# Fitting a minibinder to a Herbaspirillum response regulator domain

How can a small protein cover exposed greasy side chains while accommodating the charges among them? That is the problem posed by this site on a response regulatory domain-containing protein from Herbaspirillum, where a helical face of aromatic, acidic and basic residues adjoins a strand offering backbone hydrogen bonds.

Target sequence: MVQSQQLPRILIIDADLDAIETARFALWRSHLSCRIEWFDDAELANASLLTQALCQLRDQPTLILLDPRNFRGTEGYELLRTLCVYPQLAQIPLVLFTASPISSDFAAEQDNRIWYAAKPARPADYMELVTRCVQQRLKQPEMH

Starting binder, 64 residues: MRRDRAFWREFRRFARRAFRELEKRSGSRFVSDPEHGHGAQVLDAEDYIPEYEEQFERLLEKYA

All structures and outcomes here are computed predictions, untested by experiment. Every mutation is in the binder, and each trial is compared with the reference, the best design so far.

## Trial 1

Binder R12 forms a salt bridge with target D18, F19 lies against target R24 and F25, and L60 meets target A124. What do R12E, F19N and L60F do?

Result: The set is predicted to be neutral. E12 puts like charge beside target D18, N19 hydrogen-bonds to target E21, and F60 still meets A124. Gains and losses may cancel.

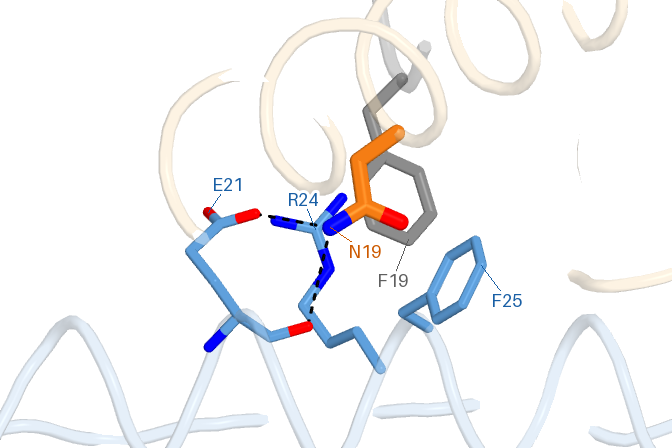
F19N near target E21, R24 and F25, with the old side chain gray, the new one orange and target residues blue. Each close-up shows one of several predicted models, with close polar atoms joined by dashes; a bond that most other predictions lack is treated as absent in the text.

## Trial 2

F30, in the binder's first strand, rests on target R24 and W38, while F56, in its second helix, covers target F25, R29 and M127. How do F30R and F56Y fare?

Result: Predicted binding is about the same. R30 finds no stable partner, but Y56 keeps the old contacts, suggesting that either aromatic ring fits there.

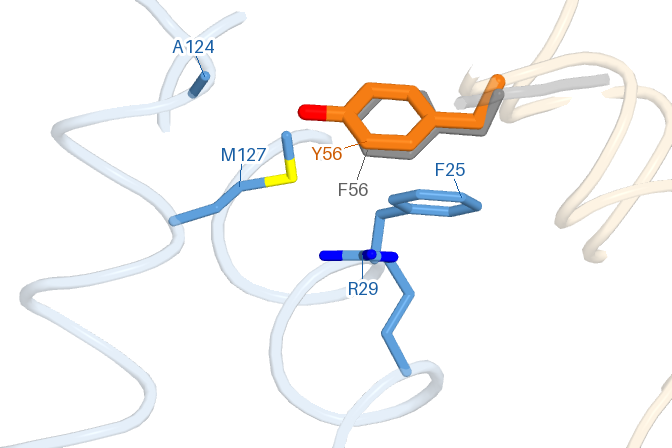
F56Y with target F25, R29, A124 and M127.

## Trial 3

Binder A18 grazes target F25, F56 covers target F25, R29 and M127, and L60 meets target A124. What follows from A18K, F56V and L60H?

Result: They are predicted to weaken binding, and no reliable bound arrangement emerges. Losing a large ring while adding polar groups near a greasy patch could be responsible, but the effects cannot be separated.

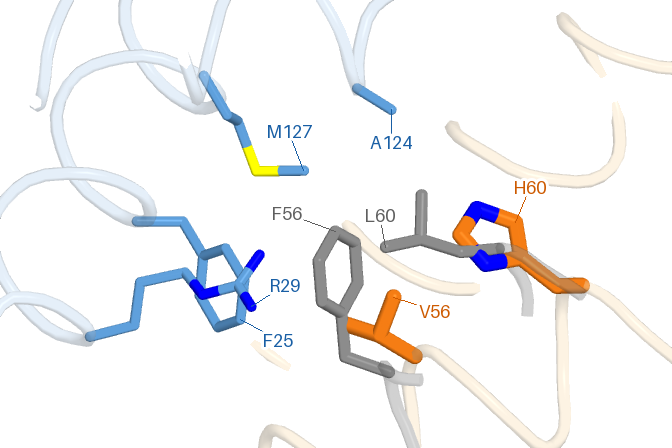
F56V and L60H with target F25, R29, A124 and M127.

## Trial 4

Binder loop residue Y48 leans on target W28. What happens when Y48F removes its hydroxyl?

Result: The mutation is predicted to be neutral. F48 keeps target W28 and also reaches R29 and H31, so the hydroxyl appears dispensable.

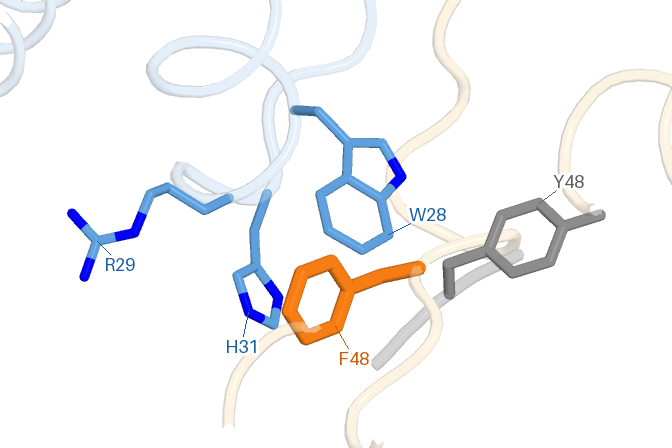
Y48F with target W28, R29 and H31.

## Trial 5

S32, in the binder's first strand, has no lasting target contact. What does S32L do?

Result: The score hardly moves. L32 reaches target W38 as binder F30 loses it, apparently trading one hydrophobic contact for another.

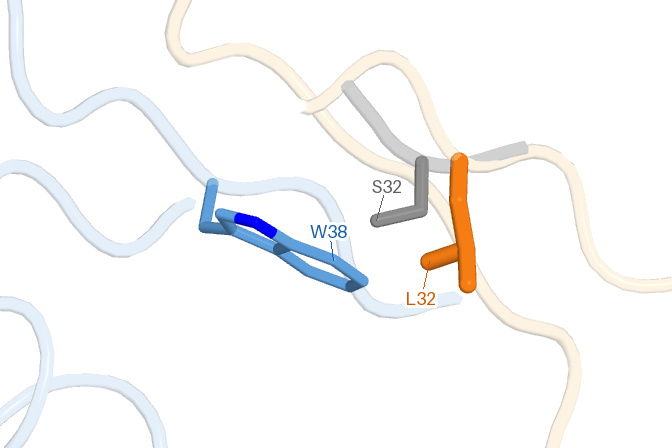
S32L beside target W38.

## Trial 6

Y63, at the end of the binder's second helix, has no consistent partner on the target. Does Y63W matter?

Result: No clear change in binding is predicted. The larger ring only brushes target R122, probably lying too far out to contribute.

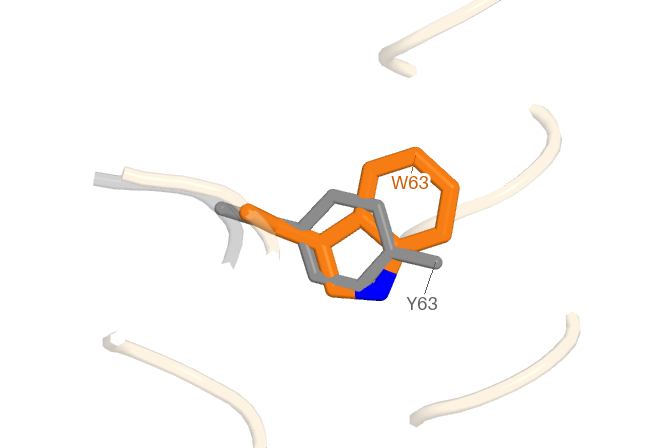
Y63W, with no target residue close enough to be drawn.

## Trial 7

Binder M1 has no regular target contact, G37 makes backbone hydrogen bonds to target W38 and D40, and A45 touches target H31 and hydrogen-bonds to S33. How do M1L, G37F and A45T fare?

Result: The variant is inferior by the score, and its placement is uncertain. A bulky ring at binder position 37 might crowd the strand pairing, though the other mutations could contribute.

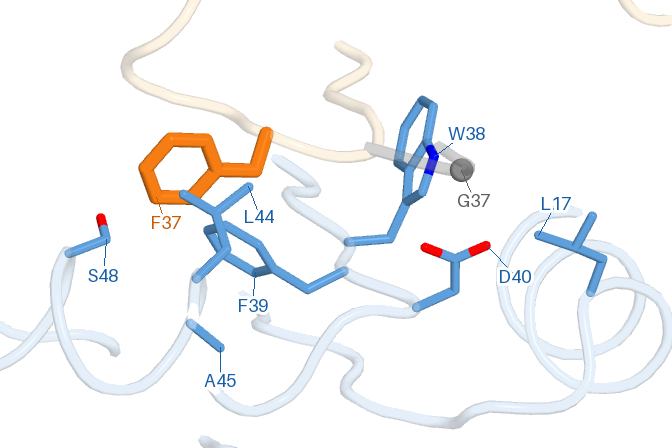
G37F, laid onto the earlier design's pose, near target W38, F39, D40 and L44.

## Trial 8

W8, in the binder's first helix, lies against target D18, T22 and P123. Binder H36 skims target D40, and G37 bonds to the target strand. What about W8E, H36V and G37S?

Result: Together they are predicted to be neutral. All three new residues make little or no contact. Binder R12 gains polar bonds to target D18, E21 and T22, which may compensate.

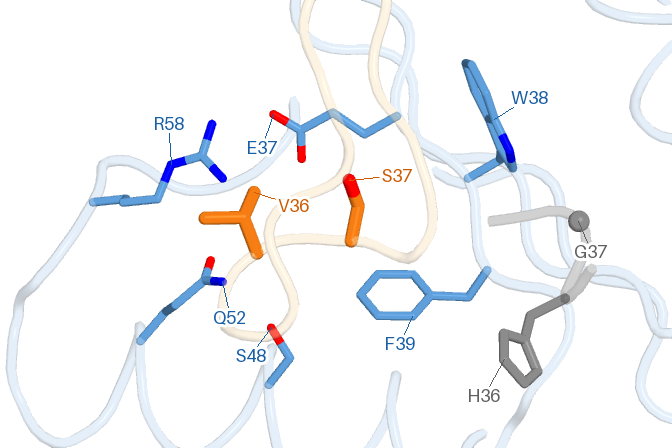
G37S and H36V near target E37, W38 and F39, with the old binder laid onto the new pose.

## Trial 9

Binder F7 rests on target P123, and E53, in the second helix, just reaches target W28 and R29. What do F7L and E53M bring?

Result: The pair is predicted to strengthen binding and becomes the reference. L7 keeps P123, M53 settles against target F25, W28 and R29, and binder W8 gains target A121, R122 and Y126. Methionine plausibly suits the aromatic patch better than a carboxylate does, but neither mutation is tried alone.

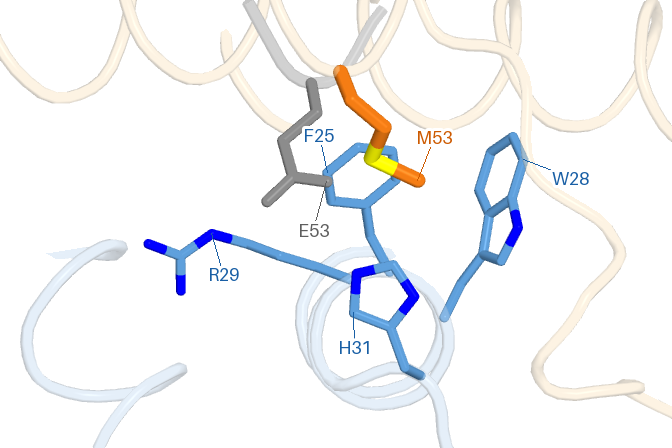
E53M with target F25, W28, R29 and H31.

## Trial 10

F14, in the binder's first helix, contacts target F25, and L60 meets target A124. How do F14A and L60F compare?

Result: They are predicted to be deleterious. F60 retains A124, whereas A14 loses its contact. Since L60F belongs to the neutral set in trial 1, uncovering target F25 is the likelier cause.

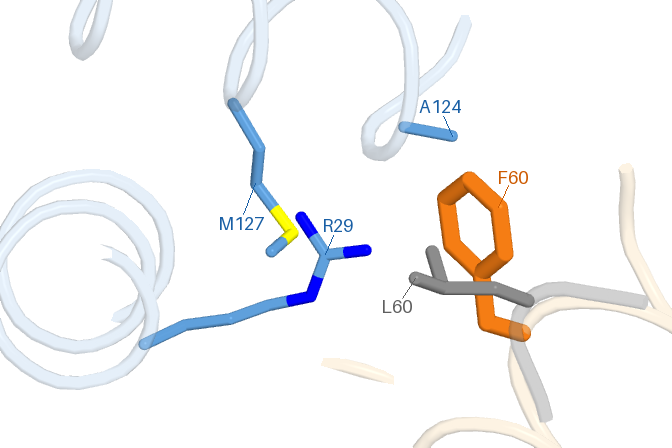
L60F with target R29, A124 and M127.

## Trial 11

Binder F11 sits on target P123, and F56 spans target F25, R29 and M127. What is the effect of F11H and F56I?

Result: Binding is predicted to be much weaker, with no dependable placement. Histidine is more polar than phenylalanine and isoleucine lacks its flat face, so either could spoil the hydrophobic fit.

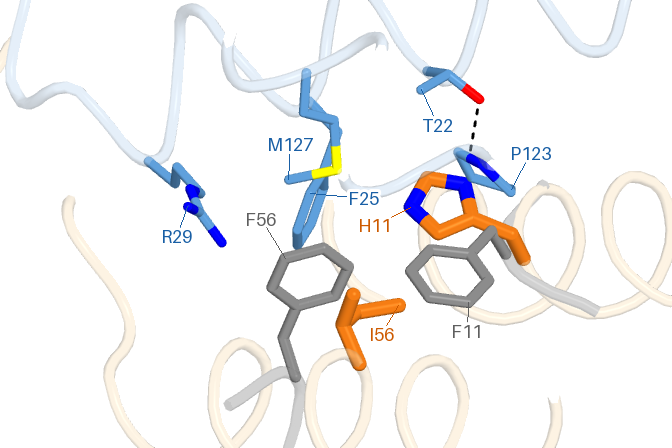
F11H and F56I with target T22, F25, R29, P123 and M127.

## Trial 12

In the reference, binder A18 contacts target W28, D44 grazes target M1, L32 and S33, and Y48 rests on target H31. What comes of A18L, D44T and Y48F?

Result: This design is superior by the score, and all three mutations carry forward. L18 spans target F25 and W28, F48 meets W28 and H31, and T44 stays peripheral. Binder Y52 also gains W28. Fuller coverage of the target's aromatic rings may explain the gain, though Y48F alone is neutral in trial 4.

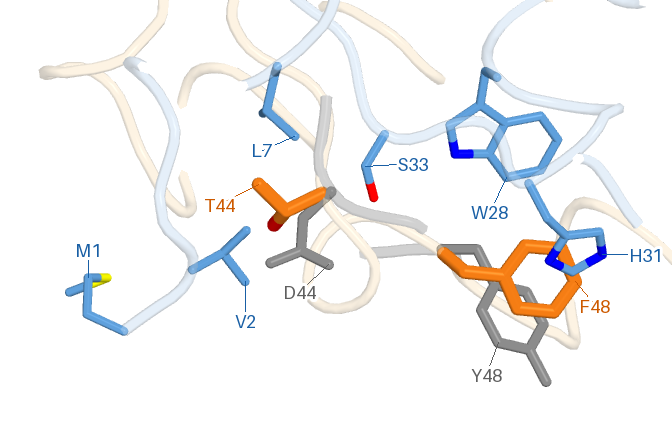
Y48F and D44T near target L7, W28, H31 and S33.

## Trial 13

R12, in the binder's first helix, lies against target D18 and forms a salt bridge with it. What does R12H do?

Result: It is predicted to be strongly beneficial and enters the reference. H12 stays against D18 and hydrogen-bonds to target E21, while binder A15 gains target F25. The compact ring may seat the helix better, outweighing the lost salt bridge.

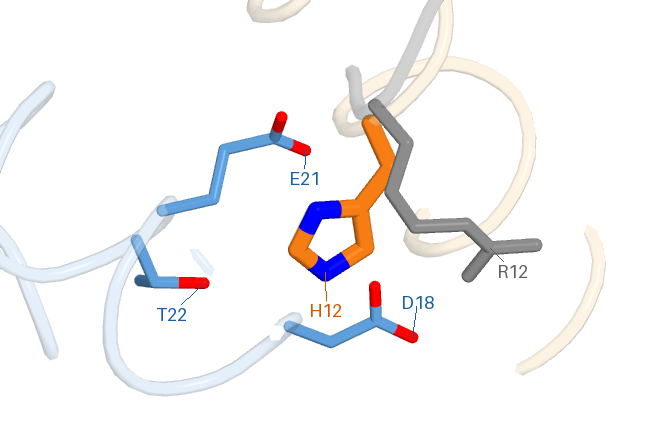
R12H with target D18, E21 and T22.

## Trial 14

Binder S32 has no steady partner, G37 pairs with the backbone of target D40, and A40 skims target I36, E37 and W38. How do S32L, G37P and A40E fare?

Result: The predicted effect is neutral, and the reference stands. P37 keeps the backbone bond and touches target L44, E40 lies against target E37, and L32 makes no lasting contact. The strand seems to accommodate these side chains.

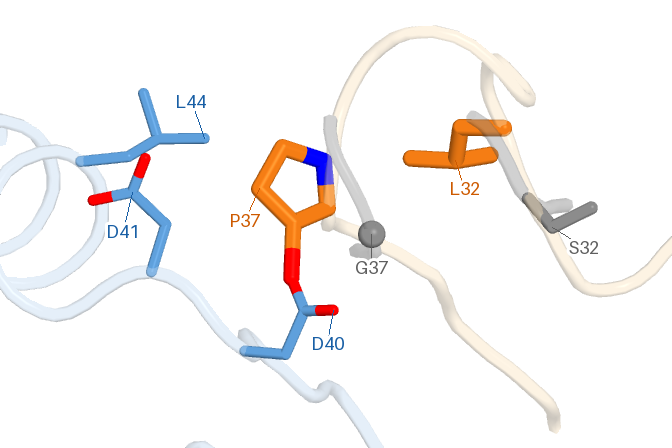
G37P and S32L, with target D40, D41 and L44.

## Trial 15

Binder L18 covers target F25 and W28, and F30 covers target R24 and W38. Q41, in the second strand, hydrogen-bonds to target R24, pairs with I36 and rests on W38. What follows from L18N, F30L and Q41L?

Result: The variant is far inferior by the score. L30 and L41 both lose target R24, and N18 sets a polar amide against the aromatic rings. Any of these could be costly.

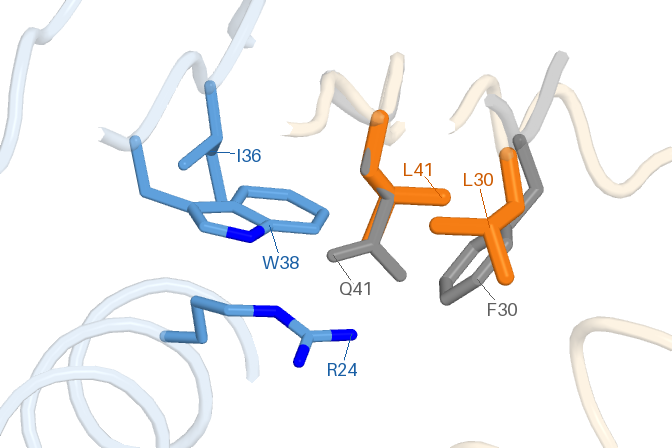
Q41L and F30L with target R24, I36 and W38.

## Trial 16

Binder H12 contacts target D18 and E21, while V42, in the second strand, brushes target L7, C34 and R35. What do H12R and V42T do?

Result: A large loss of binding is predicted. R12 regains the D18 salt bridge without the E21 hydrogen bond, and T42 remains marginal. Given trial 13, removing the histidine is the probable cause.

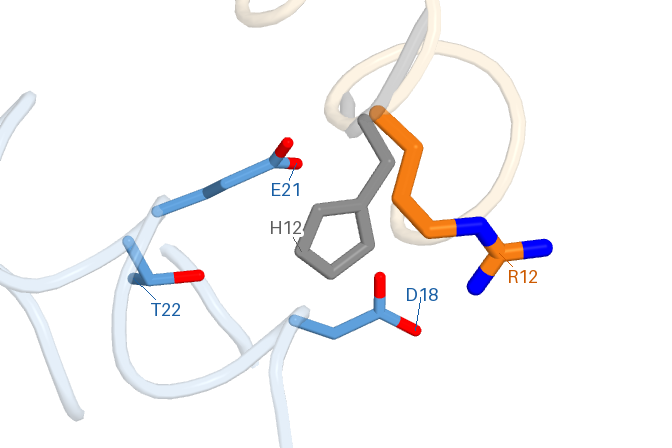
H12R with target D18, E21 and T22.

## Trial 17

Binder V31 grazes target W38, H36 skims target D40 and L44, and Q41 engages target R24, I36 and W38. What about V31I, H36Y and Q41M?

Result: They are predicted to be neutral. I31 and Y36 make only light contact. M41 loses the R24 hydrogen bond but keeps the backbone pairing and lies against I36 and W38, so that bond appears replaceable.

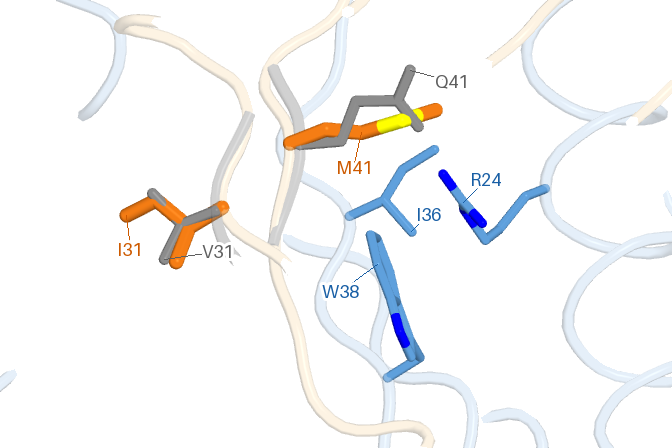
Q41M and V31I with target R24, I36 and W38.

## Trial 18

Binder Q41 hydrogen-bonds to target R24, and Y52, in the second helix, leans on target W28. How do Q41R and Y52P fare?

Result: The pair is predicted to be strongly deleterious. R41 keeps the backbone pairing but brings positive charge near R24, and P52 all but loses W28. Repulsion, lost packing or a proline-distorted helix could each account for it.

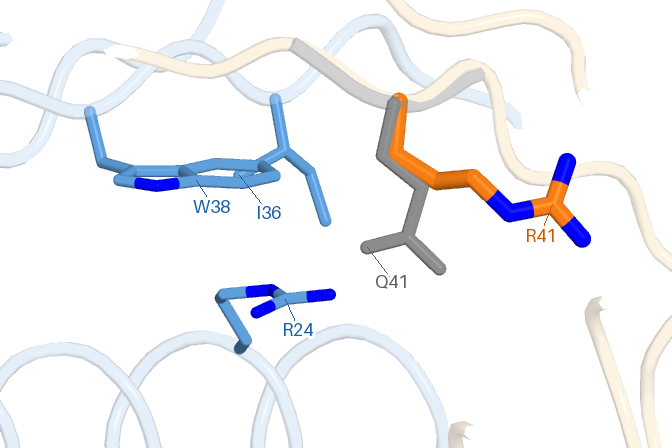
Q41R with target R24, I36 and W38.

## Trial 19

Binder V42 lightly touches target L7, C34 and R35. What does V42T do alone?

Result: Predicted binding is essentially unchanged. The similarly shaped threonine keeps those light contacts and brushes target S4, which points to H12R as the cause of the loss in trial 16.

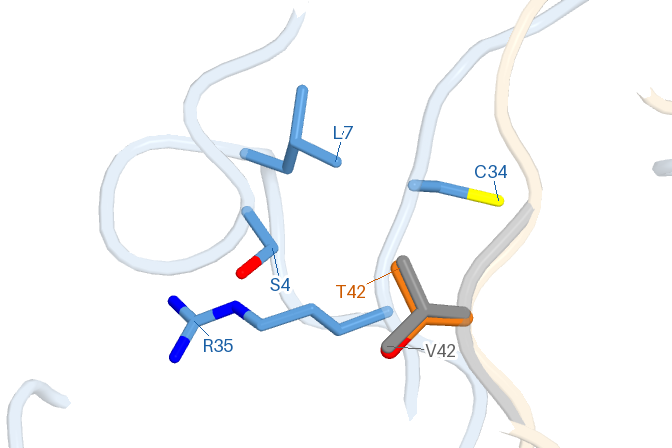
V42T with target S4, L7, C34 and R35.

## What does this target want from a binder?

The best design is the reference from trial 13, carrying F7L, R12H, A18L, D44T, Y48F and E53M. It is predicted to bind far better than the start, with a confidently modelled interface.

Final binder: MRRDRALWREFHRFARRLFRELEKRSGSRFVSDPEHGHGAQVLTAEDFIPEYMEQFERLLEKYA

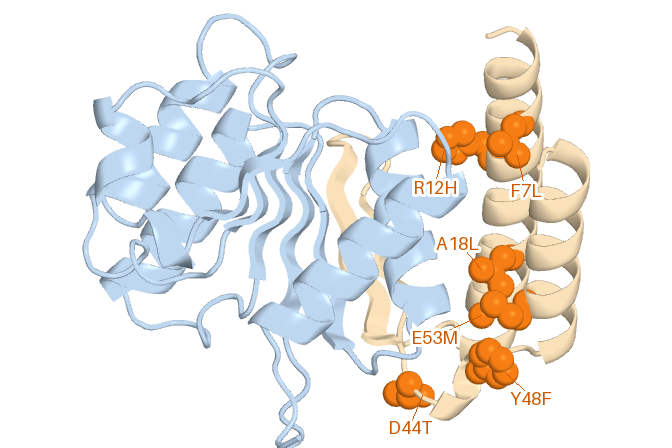
The final complex, with the target pale blue, the binder pale orange and side chains that differ from the start as orange spheres.

The predictions favor hydrophobic cover over target F25, W28 and M127: aromatic rings at binder positions 11, 14, 52 and 56, leucine at 18 and methionine at 53. Most of this evidence comes from combined mutations. The clearest single preference is histidine over arginine at binder position 12, beside target D18 and E21.

Along the target's strand, binder positions 37, 39, 41 and 43 supply backbone hydrogen bonds, with glutamine or methionine tolerated at 41. Binder L43 also packs against target L27 and W28, and E57 forms a salt bridge with target R29, though neither is varied here. Binder positions 32, 42 and 63 appear more forgiving.

The predictions disfavor combinations that shrink the central rings, put polar side chains at binder positions 11 or 18, add a bulky ring at 37, or pair arginine at 41 with proline in the second helix.